# Mutating a nanobody against a Ferrovum transcriptional regulator

The target is a transcriptional regulator from Ferrovum, or possibly one domain of it. The site is a largely helical surface with adjoining loops, and the binder is a nanobody.

Target sequence: MKPILLAYLRTLSVSQKDELAHACNTSIGYIRKACSKGQLLSPERCVLIEQISQGVVTRKDLRPDDWHLIWPEKKQDWSMPLTQGSTN

Starting nanobody: QVQLVESGGGLVQAGGSLRLSCAASGSTSSPSMRGWYRQAPGKQRDFLAVIFDNGTAVYADSVKGRFTISRDNAKNTAYLQMNSLKVEDTAVYYCAARPENVVTEWYWGQGTQVTVSS

The predicted pose of the binder on its target:
Amino acid sequence: MKPILLAYLRTLSVSQKDELAHACNTSIGYIRKACSKGQLLSPERCVLIEQISQGVVTRKDLRPDDWHLIWPEKKQDWSMPLTQGSTN
Amino acid sequence: QVQLVESGGGLVQAGGSLRLSCAASGSTSSPSMRGWYRQAPGKQRDFLAVIFDNGTAVYADSVKGRFTISRDNAKNTAYLQMNSLKVEDTAVYYCAARPENVVTEWYWGQGTQVTVSS
Repeated sequence: MKPILLAYLRTLSVSQKDELAHACNTSIGYIRKACSKGQLLSPERCVLIEQISQGVVTRKDLRPDDWHLIWPEKKQDWSMPLTQGSTN
Repeated sequence: QVQLVESGGGLVQAGGSLRLSCAASGSTSSPSMRGWYRQAPGKQRDFLAVIFDNGTAVYADSVKGRFTISRDNAKNTAYLQMNSLKVEDTAVYYCAARPENVVTEWYWGQGTQVTVSS
């Protein structure tokens, strides 16, 4: 289980938790159950949570054992940039 | 409305240290989160650290052990202490805050340049 999701949820009011769950096409009850039981959230919900939290909670945080199988292209997003920039 | 102003950026030698500050104004209550992000040319904005209102801090793996986030609620200011700086830490650094009333709205500062020379 990833404690960062629980820490993030504690910063939200009741209405904010419901807003998050609605944006993820689920209920806060489902999200809380998944956290307490260590159940994985769907890949789609992991992406939405990452987007809404601005990267505080990542899809790697939510699916640490299989994120690389689901999103293999995302290993490159954490690599050095491919575009050439000027040195300063 | 919250306005965020970063300071403390500049040029530093590799292995050196900098402390960034982010003063917030216009808030009617303390934001529940204060965070730091950075963006290097041609890259996406990267998460670095967040500190919650209970003092808990979370760090990206790339900076864990080298960077420390803190907050001073009396001054409505968040800090990022950056140690053991590397050339790849060169970026524009942004502070961020999330208001208590919305989950998707974040306030961002204008950014401060940090340049690490070898």

The target residues at the site lie mainly in two stretches, I4 to A23 and I52 to K60. Numbering is sequential along each chain and follows no antibody scheme. All structures and outcomes here are computed, and none has been confirmed by experiment. Each design carries a mutation of the baseline, the best nanobody so far, and is compared with it.

1. M33W, in CDR1, gives a predicted loss. The methionine rests against target Y8 and T11, whereas the tryptophan design has no reliable placement on the target. A rigid double ring may not fit where a flexible chain does. M33 stays.

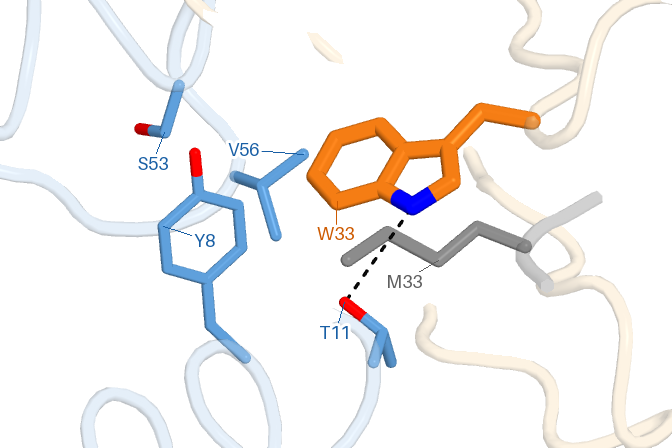
M33W near target Y8, T11, S53 and V56, with the old side chain gray, the new one orange and target residues blue. Here and below, any dashes link polar atoms that lie close in one sampled model; the text goes by what most predictions agree on, which may be fewer bonds.

2. F52W, in CDR2, is predicted to be harmful. The phenylalanine lies against target A7 and T11, and with tryptophan the complex becomes uncertain. The larger ring may be the wrong shape for this helix face, and F52 is kept.

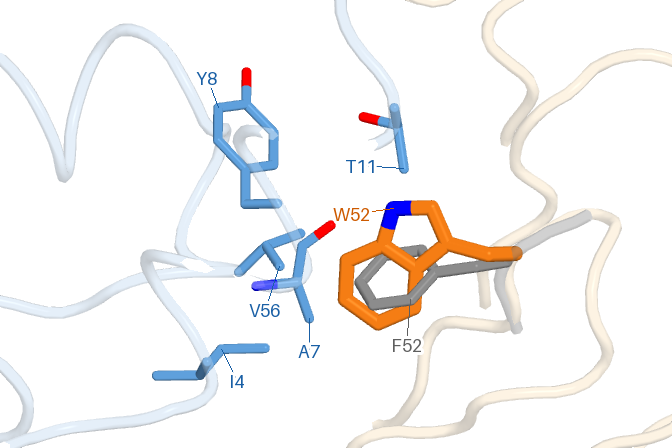
F52W laid onto the baseline pose, with target I4, A7, Y8, T11 and V56.

3. V50I, also in CDR2, brings a predicted loss. The valine makes a hydrophobic contact with target V56. Isoleucine adds only one carbon, yet no dependable pose emerges, which suggests little spare room. The baseline is unchanged.

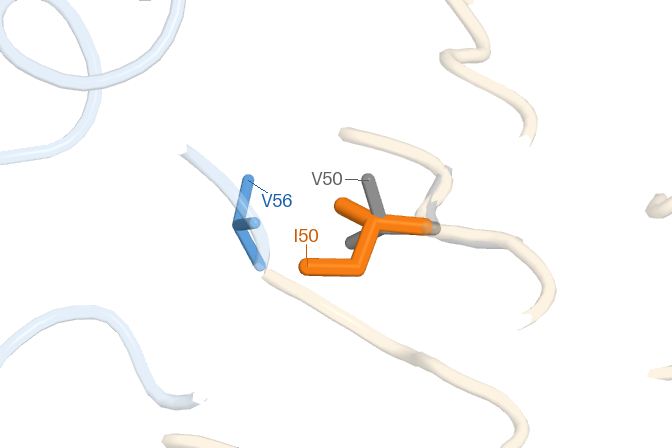
V50I laid onto the baseline pose, beside target V56.

4. V102S, in CDR3, yields a predicted gain. The valine hydrogen-bonds to target Q16 through its backbone, while the serine only grazes Q16 and E19, and binder V103 loses its packing on Q16. The contacts do not explain the gain, though a small polar residue may suit these polar neighbours. This design becomes the baseline.

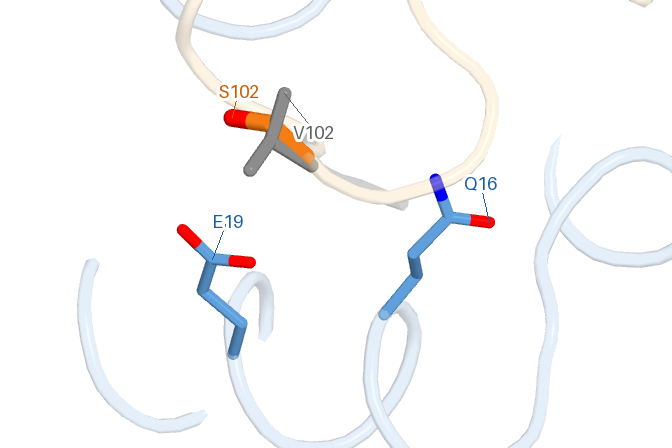
V102S beside target Q16 and E19.

5. V103H, in CDR3, causes a large predicted loss. The valine nestles among target L12, E19, L20 and I52, and its backbone hydrogen-bonds to E19. The histidine design cannot be placed with confidence, plausibly because a bigger, polar ring suits this mostly hydrophobic spot poorly. V103 is retained.

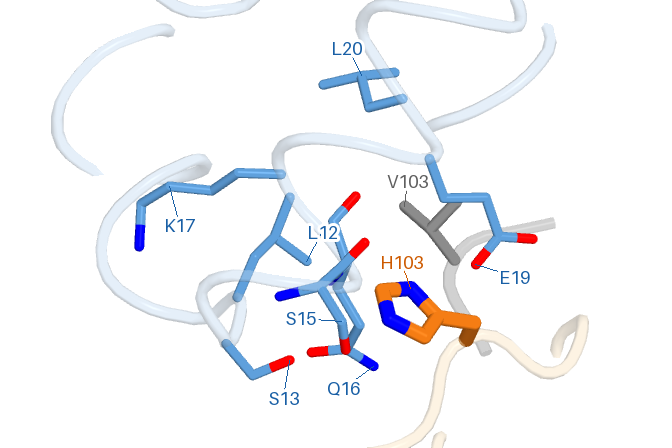
V103H laid onto the baseline pose, with target L12, S13, S15, Q16, K17, E19 and L20.

6. S32T, in CDR1, is predicted to be harmless but brings no benefit. Serine and threonine both just brush target T11, so the added methyl group seems to have little to do. The baseline keeps serine.

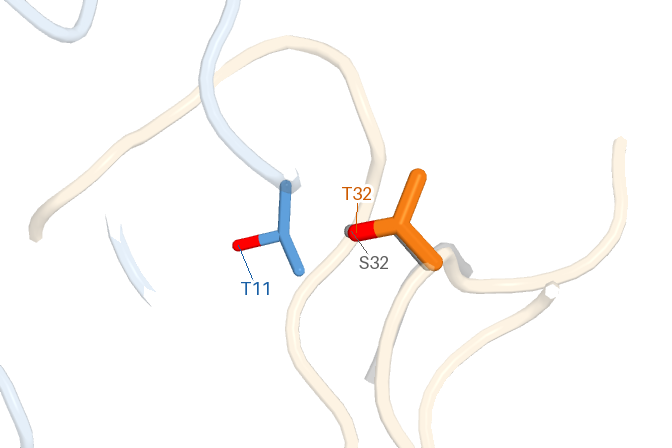
S32T beside target T11.

7. With S102L comes a predicted loss. The serine sits lightly against target Q16 and E19, and leucine leaves the binding arrangement unresolved. Serine has now outperformed both valine and leucine, which points to a preference for a small or polar side chain. S102 remains.

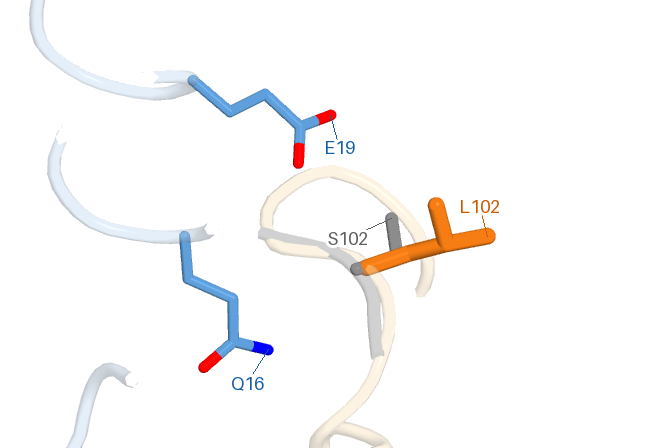
S102L beside target Q16 and E19.

8. F52I is predicted to be very harmful. In this baseline the phenylalanine ring lies against target T11, and its branched replacement gives no trustworthy pose. Since tryptophan also fares worse, the position seems to need the size and flat shape of phenylalanine, which is kept.

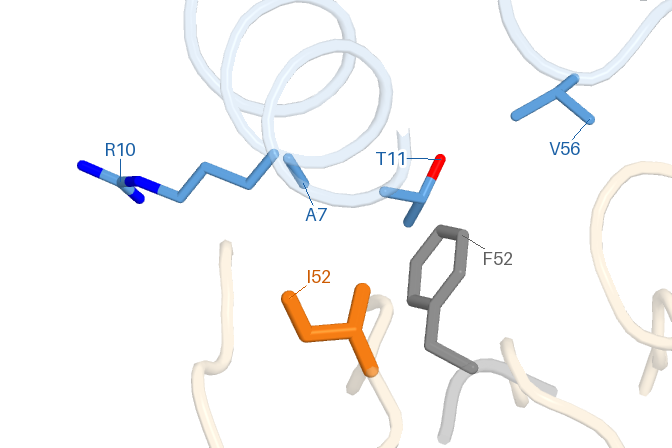
F52I near target A7, R10, T11 and V56.

9. N101H, in CDR3, is predicted to be neutral. The asparagine skims target Q16, and the histidine skims both Q16 and E19 as the nanobody shifts its pose. Such faint contacts suggest a peripheral position. The mutation is not carried forward.

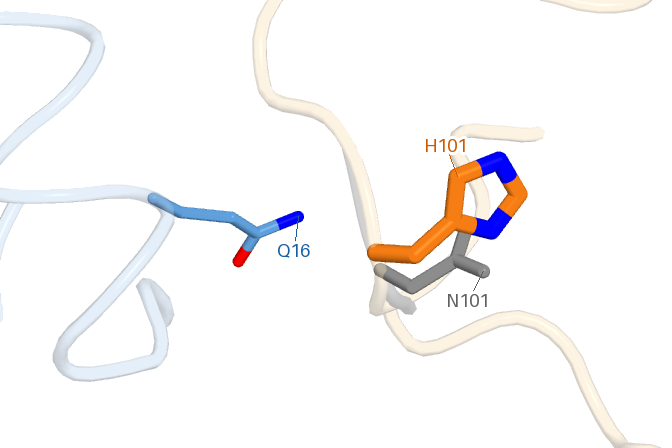
N101H near target Q16.

10. T104Y, in CDR3, is predicted to be helpful. The threonine packs against target I52, and the tyrosine keeps that contact while reaching E19. Binder R98 gains a hydrogen bond to Q16 and binder S102 one to E19, while binder V103 trades its L20 contact for Q16. More hydrophobic surface against I52 may help the loop settle. Y104 joins the baseline.

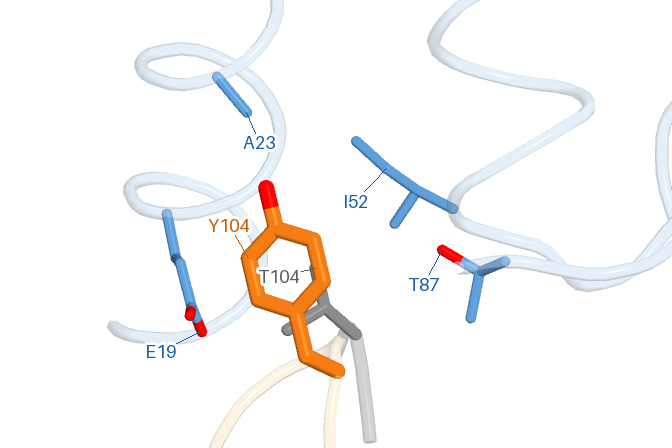
T104Y with target E19, A23, I52 and T87.

11. P99W, in CDR3, produces a predicted loss. Both residues hydrogen-bond to target Q16 through the backbone, but with tryptophan the neighbouring binder R98 loses its own bond to Q16. The large ring adds no contact, and removing proline may loosen the loop. P99 stays.

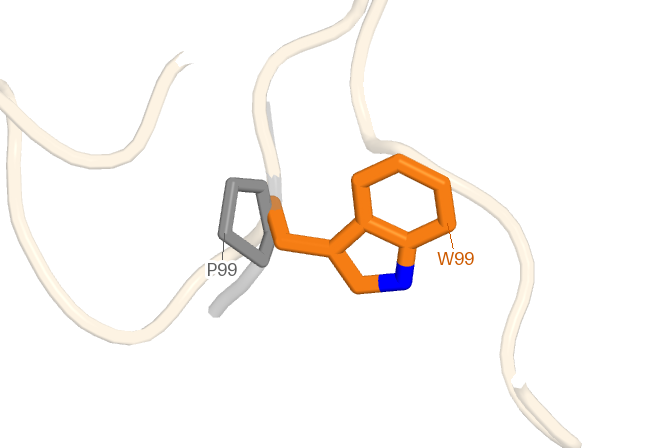
P99W, with no target residue close enough to be drawn.

12. R98L, in CDR3, gives a predicted gain. The arginine packs against target L12 and hydrogen-bonds to Q16, whereas leucine makes only glancing contact with either. The backbone of binder E100 switches its hydrogen bond from Q16 to S13, the backbone of binder S102 bonds to Q16, and binder W106 bonds to the backbone of target I52. Removing a long, charged side chain may let the rest of the loop sit better. This is the new baseline.

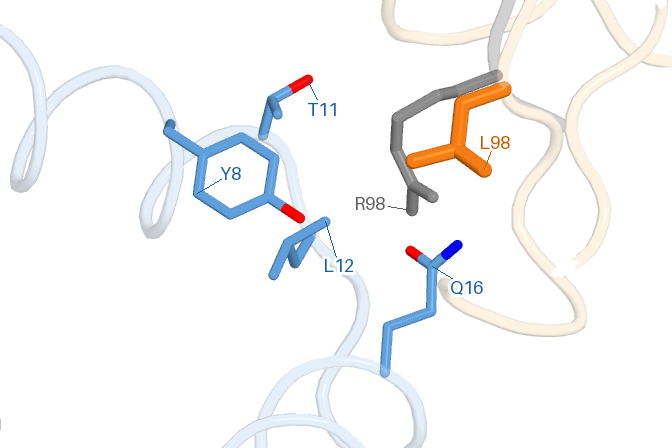
R98L near target Y8, T11, L12 and Q16.

13. For N54Y, in CDR2, the result is a predicted gain. The asparagine hardly reaches target R10. Tyrosine lies across A7, R10 and T11 and hydrogen-bonds to the backbone of A7, so its ring and hydroxyl both appear useful on this helix. Binder S32 now packs against T11 and bonds to Q16, and the backbone of binder D53 bonds to T11. Y54 is carried forward.

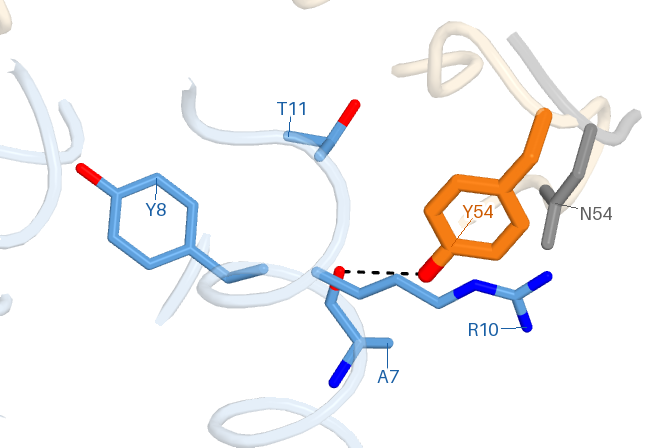
N54Y with target A7, Y8, R10 and T11.

14. V50I, made on the current baseline, is predicted to be harmful. Isoleucine keeps the valine's contact with target V56, and binder M33 gains one with T11, but binder S32 loses its hydrogen bonds to Q16 and the T11 backbone. The extra bulk may nudge the binder out of register, in keeping with design 3. Valine is retained.

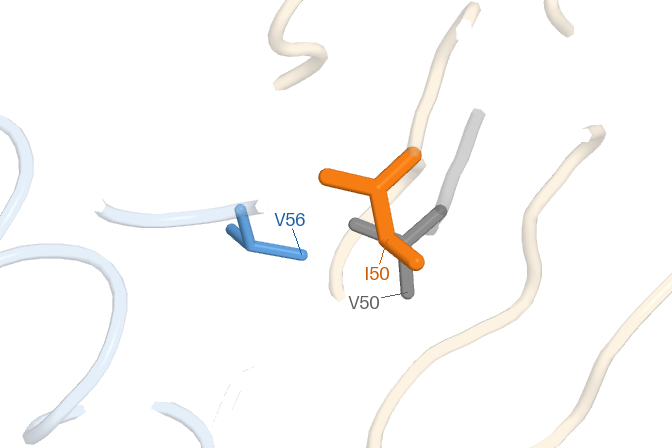
V50I beside target V56.

15. Y54M leads to a predicted loss. The tyrosine's packing on target A7, R10 and T11 and its bond to the A7 backbone give way to a faint touch on R10. Binder M33 picks up T11, but binder D53 loses its bonds to T11 and binder S32 its bond to Q16. A flexible hydrophobic chain apparently cannot replace the ring and hydroxyl, so Y54 stays.

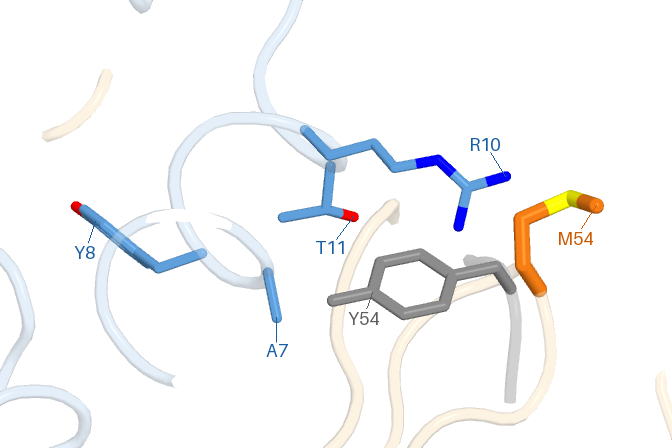
Y54M with target A7, Y8, R10 and T11.

16. Y104V is predicted to make little difference. Valine keeps the tyrosine's contact with target I52 but not with E19. Binder S102 loses its bond to E19, and binder V103 moves from Q16 back to L20. The ring and the bond to E19 therefore seem dispensable, and hydrophobic contact with I52 may be what tyrosine and valine both offer over threonine. The baseline keeps Y104.

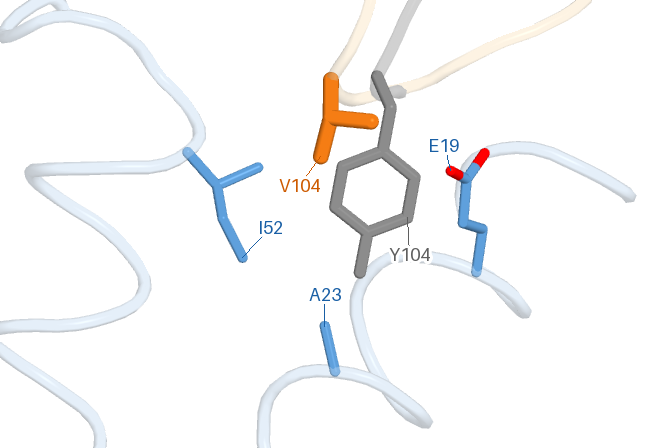
Y104V with target E19, A23 and I52.

17. S32N is predicted to be neutral. Like the serine, the asparagine hydrogen-bonds to target T11 and Q16, although it no longer packs against T11. Binder M33 gains a T11 contact, and binder D53 loses its backbone bond to that residue. Either small polar side chain seems able to serve, and S32 is kept.

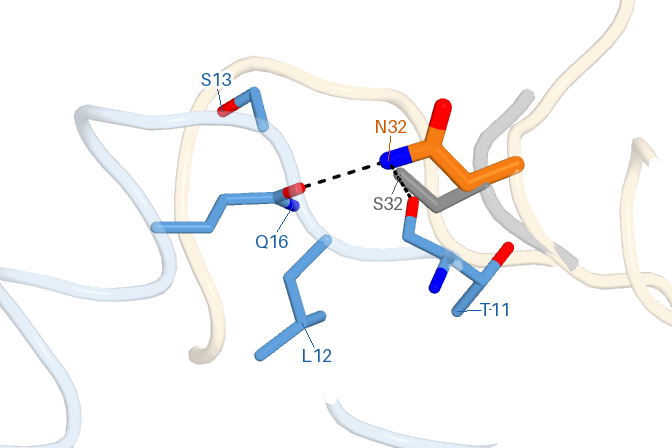
S32N with target T11, L12, S13 and Q16.

The best design is the one reached in design 13, R98L+N54Y+V102S+T104Y. It shows a large predicted gain over the starting nanobody, and its interface is modelled with confidence.

Final nanobody: QVQLVESGGGLVQAGGSLRLSCAASGSTSSPSMRGWYRQAPGKQRDFLAVIFDYGTAVYADSVKGRFTISRDNAKNTAYLQMNSLKVEDTAVYYCAALPENSVYEWYWGQGTQVTVSS

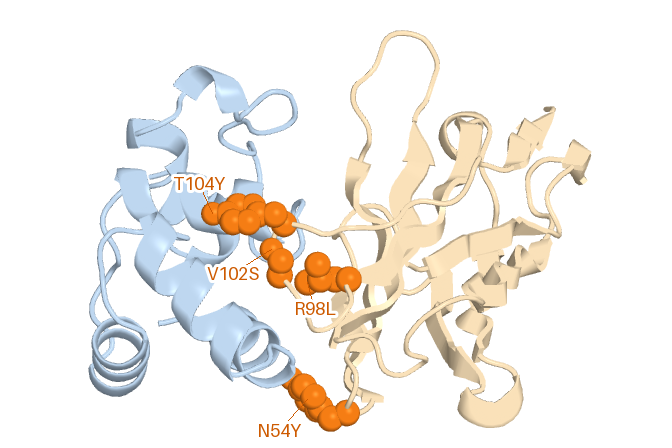
The final complex, with the target pale blue, the binder pale orange and the side chains that differ from the start as orange spheres.

The predictions favor a binder that covers the target's A7 to T11 helix face with aromatic rings: phenylalanine at binder position 52 and tyrosine at 54. A small polar residue at binder position 32 adds hydrogen bonds to target T11 and Q16, while binder M33 meets Y8 and binder V50 meets V56. Framework residues Y37, F47 and W108 cover the target's Q54 to V56 loop, though they are not varied here.

In CDR3, the predictions favor valine at 103 between target L12 and I52, tyrosine or valine at 104 against I52, and serine at 102 beside Q16 and E19. Leucine is preferred to arginine at 98, and proline to tryptophan at 99. They disfavor added bulk at binder positions 33, 50, 52, 102 and 103, as well as replacing the ring at 52 or 54 with a non-aromatic chain.